# Designing a minibinder for an anti-sigma factor antagonist

The target is an anti-sigma factor antagonist from Acidobacteriota.

Target sequence: MASWGKSAMPLYIVEKMLDDLVLLDLRGRLILGRETADLRGRLGRLLDSGHLRIILKLEGVSYIDSSGLSTLVACYTSARKRGGDLKLTHLTTRVRDLMQITRLSTVFETYNTVEEAQKSFQASS

Starting binder sequence: MLSKEEKEKFKKELIKLFNKTLKKNGKEEEEYKELKEELINDFVENTDPDDIDDNYEAFKLIVKVMLQ

Structure prediction before any mutation:
Amino acid sequence: MASWGKSAMPLYIVEKMLDDLVLLDLRGRLILGRETADLRGRLGRLLDSGHLRIILKLEGVSYIDSSGLSTLVACYTSARKRGGDLKLTHLTTRVRDLMQITRLSTVFETYNTVEEAQKSFQASS
Amino acid sequence: MLSKEEKEKFKKELIKLFNKTLKKNGKEEEEYKELKEELINDFVENTDPDDIDDNYEAFKLIVKVMLQ
């Protein structure tokens, strides 16, 4: 059975610069509390520093609640408001199903790999 | 955590927004009653005071796309 519960692992955010893009590799639980606050804080600082093209890698996201989902949407709208964009990669089955049920698949651009997301930024801008 | 008073106020705002979006898209409230209740309660119980404005905007976008 997949790890649904409240994992002992906190959210890890691994930041990597990819040319003019920033990759945030999320590992753990994206839930209300320190986890969502950490992501909001990290993204806010990146946007304030002029890093407006963001890729979130979700392969390591074992669980997400409604606060985590709302945080993803808030991060997306903040990036878009500043003329940037935020794209998702490596959606787990659970996250993909959640995106379909909420129809947020119509809002987010999702890709299977980081390389595909990187190419999408080059084609758009 | 939101106080009881803050939760009641936020809940009222989310209900108002959900209902407005239903009418805008020609949707019947009865068909969406369970979804409305579950989504609003989840947001109310999982919003910290500092996140109210951001979560309201996120809720608005979510409902907009779900009810289209």
């Amino acid at each position: 059975m997949a790890s649904w519960g409240k994992s002992a692992m906190p959210l890890y955010i691994v930041e990597k610069m990819l040319d003019d893009l920033v990759l945030l590799d999320l590992r753990g639980r994206l839930i209300l509390g320190r986890e969502t606050a950490d992501l909001r804080g990290r993204l806010g600082r990146l946007l304030d520093s002029g890093h407006l093209r963001i890729i979130l890698k979700l392969e390591g996201v074992s669980y997400i609640d409604s606060s985590g989902l709302s945080t993803l949407v808030a991060c997306y709208t903040s990036a878009r408001k500043r003329g940037g964009d935020l794209k998702l990669t490596h959606l787990t089955t659970r996250v993909r199903d959640l995106m379909q049920i909420t129809r947020l698949s119509t809002v987010f651009e999702t890709y299977n790999t980081v390389e595909e997301a990187q190419k999408s930024f080059q084609a758009s801008s | 955590m939101l106080s009881k008073e803050e939760k009641e106020k936020f809940k009222k705002e989310l209900i108002k927004l959900f209902n407005k979006t239903l009418k805008k898209n020609g949707k019947e409230e009865e068909e969406y009653k369970e979804l409305k209740e579950e989504l609003i309660n989840d947001f109310v119980e999982n919003t910290d005071p500092d996140d109210i404005d951001d979560n309201y905007e996120a809720f608005k976008l979510i409902v907009k796309v779900m009810l289209q």

All structures and outcomes described here are computed predictions, and none is an experimental measurement.

## Binder helices 2 and 3 against the target

Is the double replacement T47→N/I62→K in the starting binder predicted to leave binding unchanged?

No, predicted binding goes down. The binder's T47 lies in a loop with no lasting target contact, while I62 on helix 3 rests against target V73. The variant cannot be placed reliably on the target. A charged lysine beside a nonpolar valine is a plausible cause, but the two replacements are not separated.

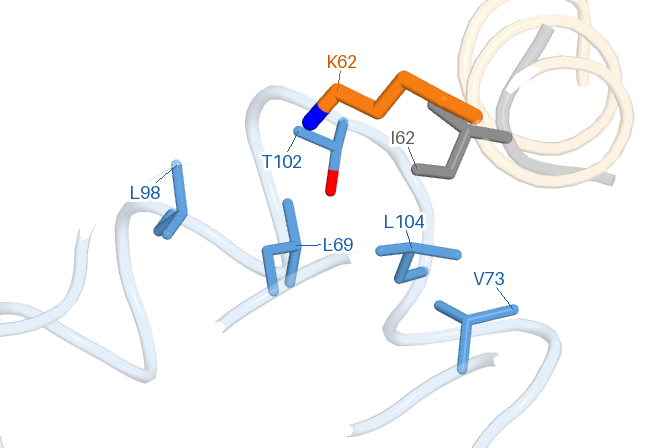
I62→K overlaid on the earlier pose near target V73 and L104, with the old side chain gray, the new one orange and target residues blue. Throughout, dashed lines are the polar contacts of just the one model drawn; only those that persist from model to model count as bonds in the text.

Is N46→M likely to harm binding?

No, it is predicted to help greatly. On binder helix 2, asparagine lies against target L32, whereas methionine meets target S70. The binder's E38 also gains a hydrogen bond and packing with target S66, and its D42 bonds to the backbone of target S67. The flexible, nonpolar side chain may seat the whole helix better. This variant becomes the parent sequence, on which new replacements are made.

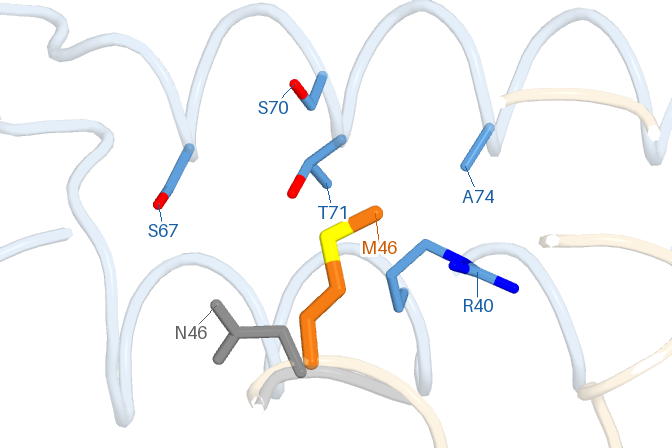
N46→M near target S67, S70 and T71, with the old binder overlaid on the new pose.

Relative to the parent sequence, is L39→A/D54→H expected to bind more tightly or more loosely?

Much more loosely, by prediction. The binder's L39 on helix 2 only grazes target S70, but D54 on helix 3 forms a salt bridge with target K81. No dependable pose emerges for the variant. Losing the charge pair could matter, as could losing leucine's bulk within the binder.

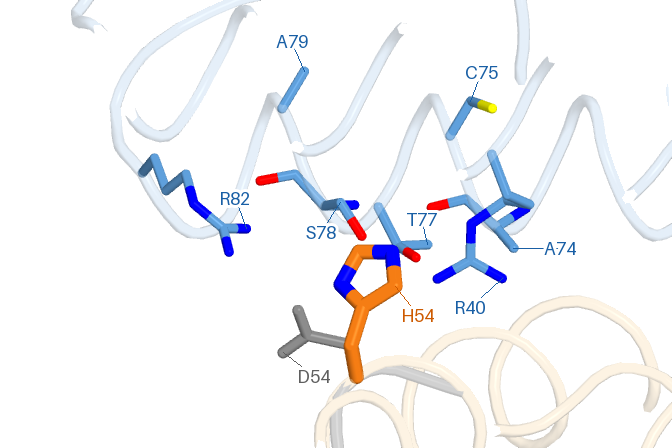
D54→H overlaid on the earlier pose near target T77, S78 and R82.

## Helix 3, from target V107 to R40

Does L61→F leave modelled binding unchanged?

No, modelled binding falls sharply. Leucine at this helix 3 position nestles against target Y76 and V107, and with phenylalanine the binder's placement becomes uncertain. The rigid ring may be the wrong shape for this site.

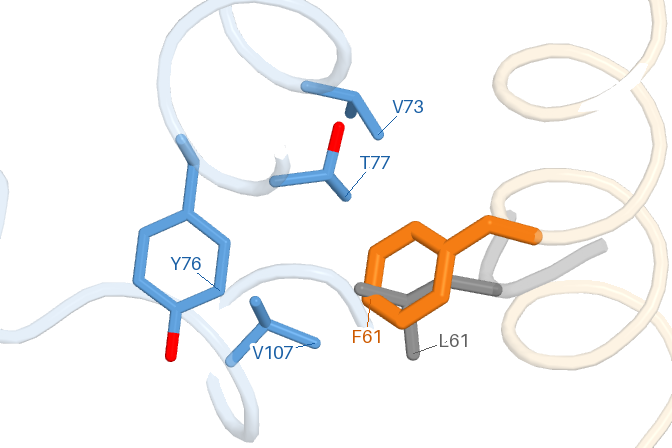
L61→F among target V73, Y76, T77 and V107.

Is D53→N/L61→V likely to be harmful?

Yes, a large loss of binding is predicted. Binder position 53 on helix 3 makes no consistent target contact with either side chain. Valine at 61 keeps target V107 but loses Y76, although the binder's I62 picks up target L104. Valine's shorter reach is the likelier cause, though the lost charge at 53 may contribute.

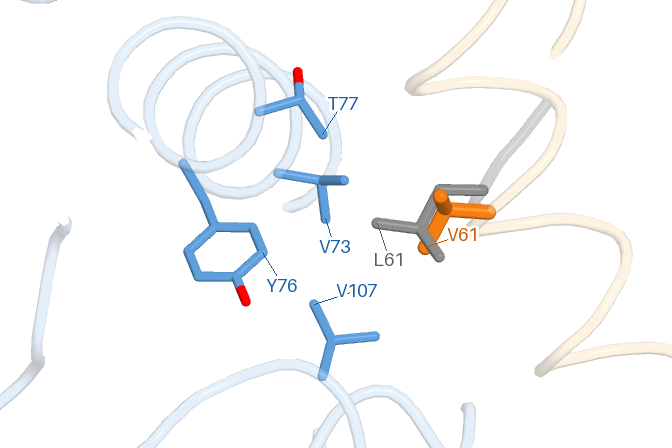
L61→V beside target Y76 and V107.

Is the D51→L variant predicted to be a tighter or a looser binder than the parent sequence?

Neither, as computed affinity is about the same. On helix 3, a salt bridge with target R40 gives way to packing against that same arginine. One contact may compensate for the other. The parent sequence keeps D51.

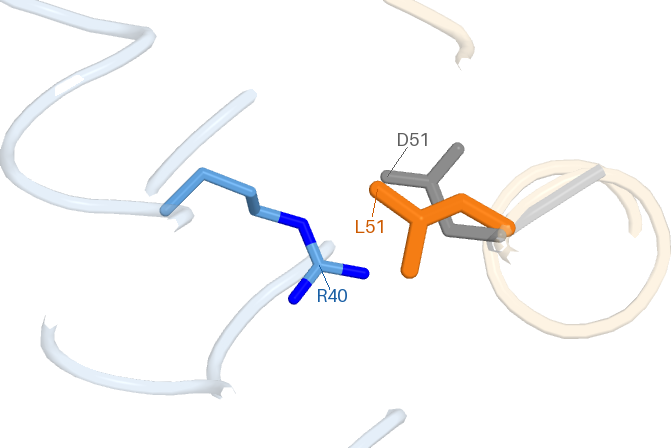
D51→L beside target R40.

Is binding expected to stay the same with N55→K?

No, it is expected to drop steeply. The binder's N55 on helix 3 hydrogen-bonds to target R40, and the lysine variant has no trustworthy pose. Placing one positive charge beside another probably causes repulsion.

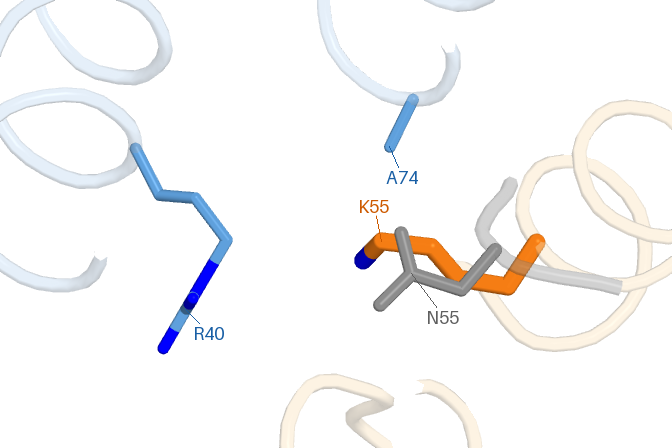
N55→K near target R40 and A74.

## Contacts around target L104, S70 and R40

Is V65→A likely to hurt binding?

Yes, predicted binding weakens. Valine, late in binder helix 3, sits against target R103 and L104, while alanine merely brushes these and target T102 and V107. The binder's L61 gains target V73, but its E38 and D42 lose contacts with target S66 and S67. A methyl group seems too small to fill the site.

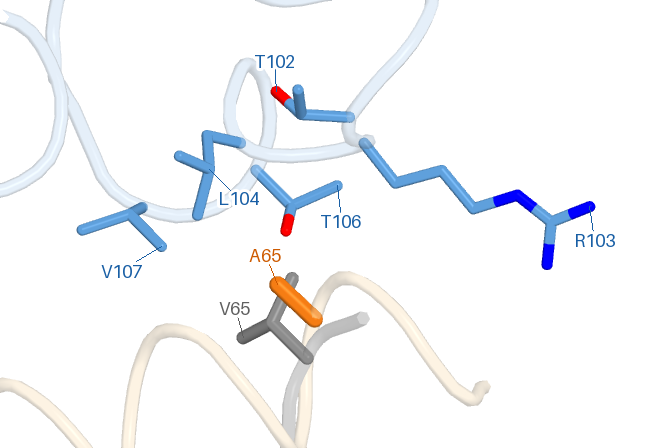
V65→A near target T102, R103, L104 and V107.

Compared with the parent sequence, should M46→Q bind more tightly or more loosely?

More loosely, in the model. This helix 2 side chain shifts from target S70 back to L32, where asparagine lay. The binder's E38 loses its packing with target S66, and its D42 loses the bond to the backbone of target S67. Glutamine is about as long as methionine, so nonpolar character appears to matter more than length.

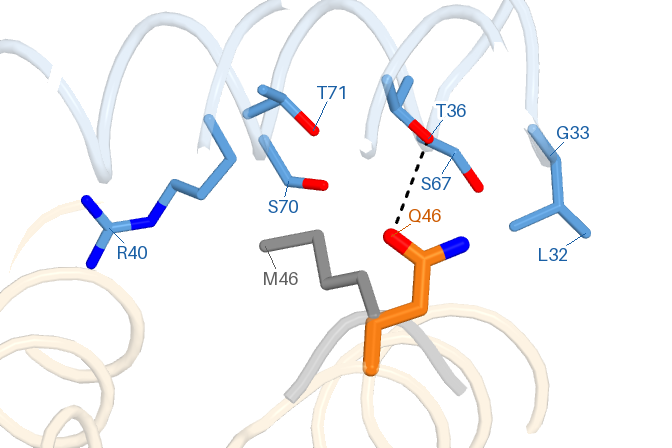
M46→Q near target L32, S67, S70 and T71.

Does V65→Y leave computed binding as it is?

No, computed binding goes far down. Tyrosine keeps target L104 but trades R103 for V107. The binder's I62 gains target L104, yet its L61 loses target V107, and helix 2 loses contacts with target S66 and S67. Together with the alanine result, this suggests a site suited to a side chain of about valine's size.

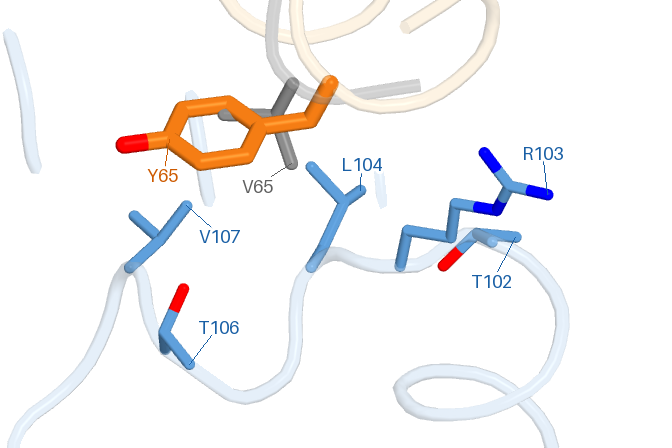
V65→Y beside target R103, L104 and V107.

Is N55→D likely to be detrimental?

No, a large gain in binding is predicted. The hydrogen bond from helix 3 to target R40 becomes a salt bridge, and the binder's D51 adds packing against that arginine, although helix 2 gives up some contact with target S66 and S67. Aspartate has nearly asparagine's shape, so charge is the probable reason, which also fits the lysine result. D55 joins M46 in the parent sequence.

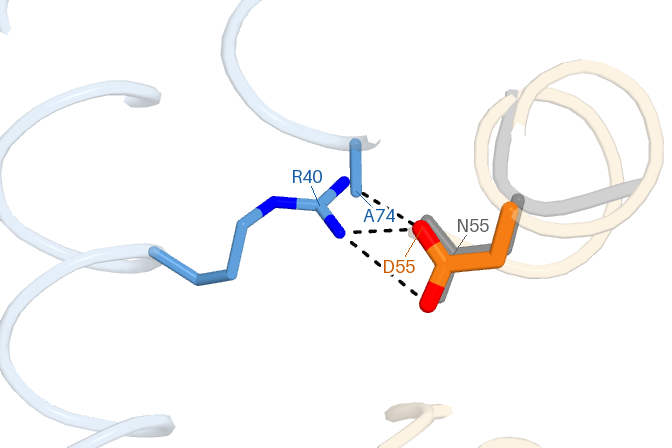
N55→D near target R40 and A74.

## The target's serine cluster and its surroundings

Relative to the parent sequence, is D42→N/I62→M modelled as a tighter or a looser binder?

It is modelled as tighter. On binder helix 2, D42 hydrogen-bonds to target S66 and S67, whereas N42 bonds to S66, its backbone and S70, while still touching S67. On helix 3, M62 retains isoleucine's contacts with target S70 and V73 and also reaches L104. The binder's E38 and M46 gain packing with target S66 and T71, respectively.

An amide can both donate and accept hydrogen bonds, and methionine extends farther than isoleucine, so either replacement could be responsible. Both enter the parent sequence.

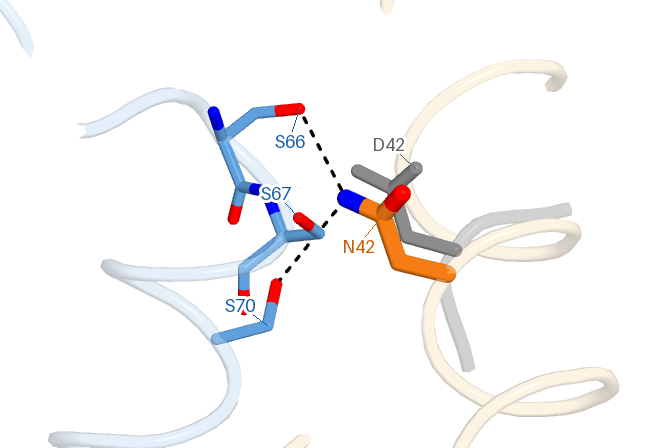
D42→N beside target S66, S67 and S70.

Is F43→I predicted to leave binding unaffected?

No, predicted binding declines. Phenylalanine on helix 2 presses against target S70, which isoleucine hardly reaches. The binder's N42 loses its bonds to target S70 and the S66 backbone, and its D54 loses packing with target S78. New contacts with target S67, R82 and L104 apparently do not compensate. The ring may help hold helix 2 in position over the serines.

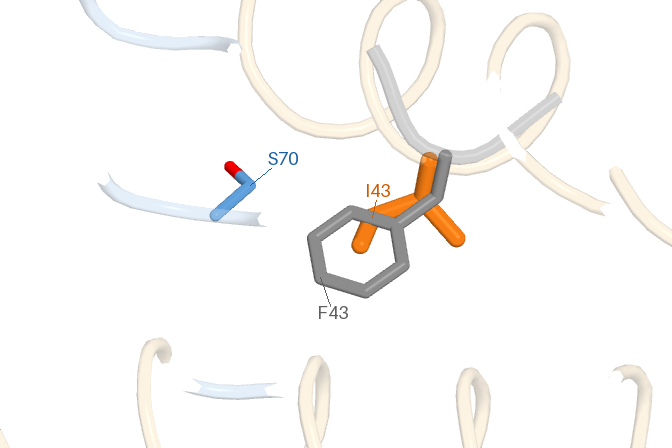
F43→I beside target S70.

Is N42→L/L61→F likely to impair binding?

Yes, severely, according to the prediction. Leucine at binder position 42 touches target S66 and S67 but cannot make the amide's hydrogen bonds. The binder's E38 and M46 also lose target S66 and T71, respectively. Its F61 adds target V73 and T77 to Y76 and V107, and its V65 gains target V107, so broader contact need not mean a better fit. L61→F already fares badly alone in an earlier parent sequence, which leaves the cost of N42→L unclear.

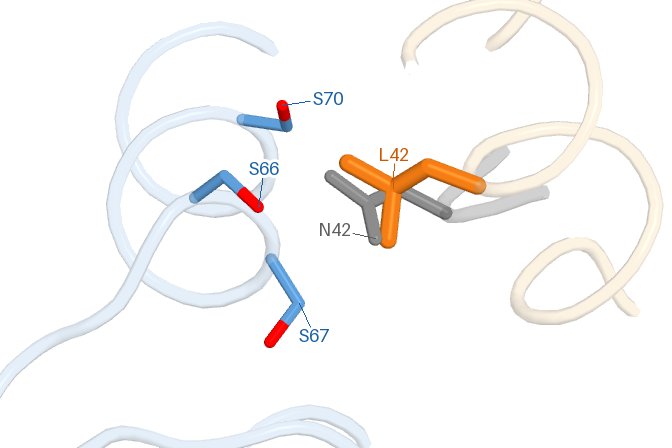
N42→L beside target S66, S67 and S70.

Is D54→A/M62→Q expected to bind more tightly or more loosely than the parent sequence?

Neither, since predicted affinity roughly matches. On helix 3, alanine at 54 gives up the salt bridge with target K81 and the hydrogen bond to S78, but still touches S78 and bonds to target T77 through its own backbone. Glutamine at 62 loses target V73 and L104 while adding a hydrogen bond to S70. The binder's N42 and A58 gain packing with target S70 and T77, respectively. Gains and losses may cancel, and neither replacement is kept.

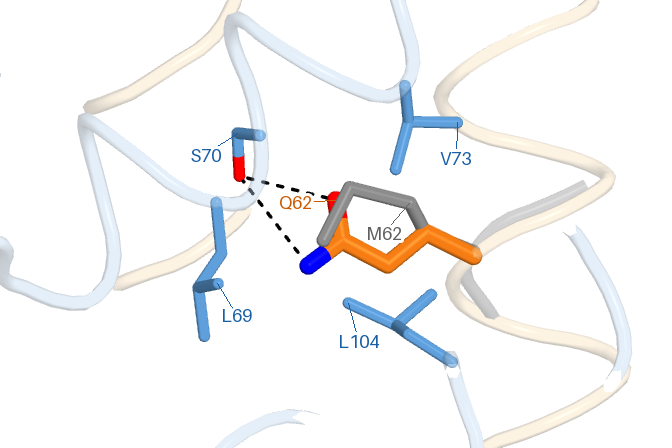
M62→Q near target S70, V73 and L104.

Does E38→R leave predicted binding unchanged?

Yes, the prediction is about the same. Glutamate on helix 2 both touches and hydrogen-bonds to target S66, while arginine only touches it. Neither that bond nor the sign of the charge seems decisive here, and E38 stays.

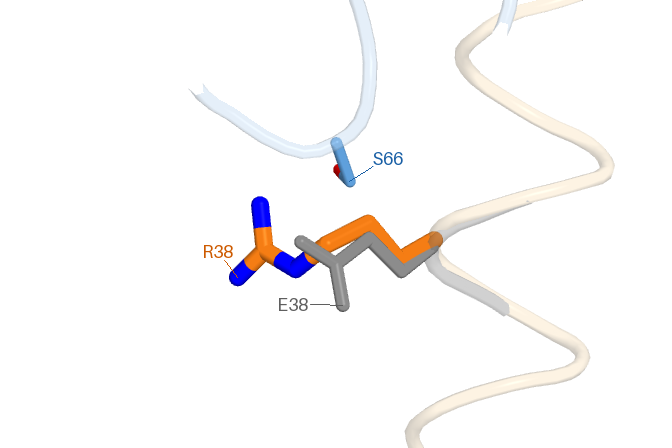
E38→R beside target S66.

## The whole interface

The best design carries D42→N/N46→M/N55→D/I62→M and is predicted to bind far better than the starting binder.

Final sequence: MLSKEEKEKFKKELIKLFNKTLKKNGKEEEEYKELKEELINNFVEMTDPDDIDDDYEAFKLMVKVMLQ

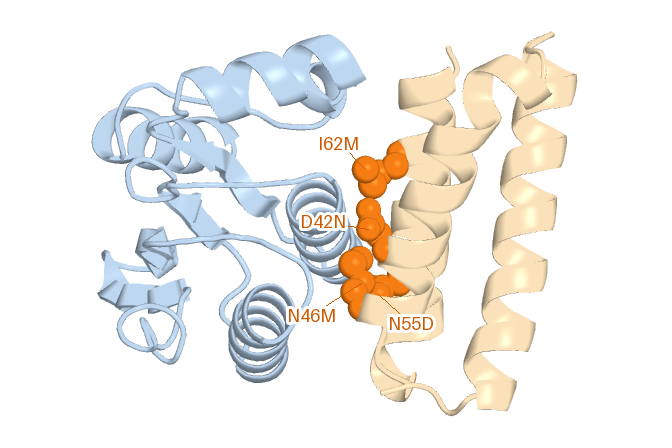
The final complex, with the target pale blue, the binder pale orange and the side chains that differ from the start as orange spheres.

On binder helix 2, the predictions favor methionine at 46 and phenylalanine at 43, both against target S70. They also favor asparagine at 42, bonding to the target's serines, together with methionine at 62 on helix 3, though these two are supported only as a pair.

On helix 3, they favor a negative charge at 55 facing target R40, leucine at 61 against target Y76 and V107, and valine at 65 against target R103 and L104. Binder positions 38 and 51 each tolerate the replacement tried, and 54 and 62 tolerate a joint change to alanine and glutamine.

The predictions argue against a positive charge at binder position 55 and possibly at 62, a polar amide at 46, isoleucine at 43, and either aromatic or smaller side chains at 61 and 65.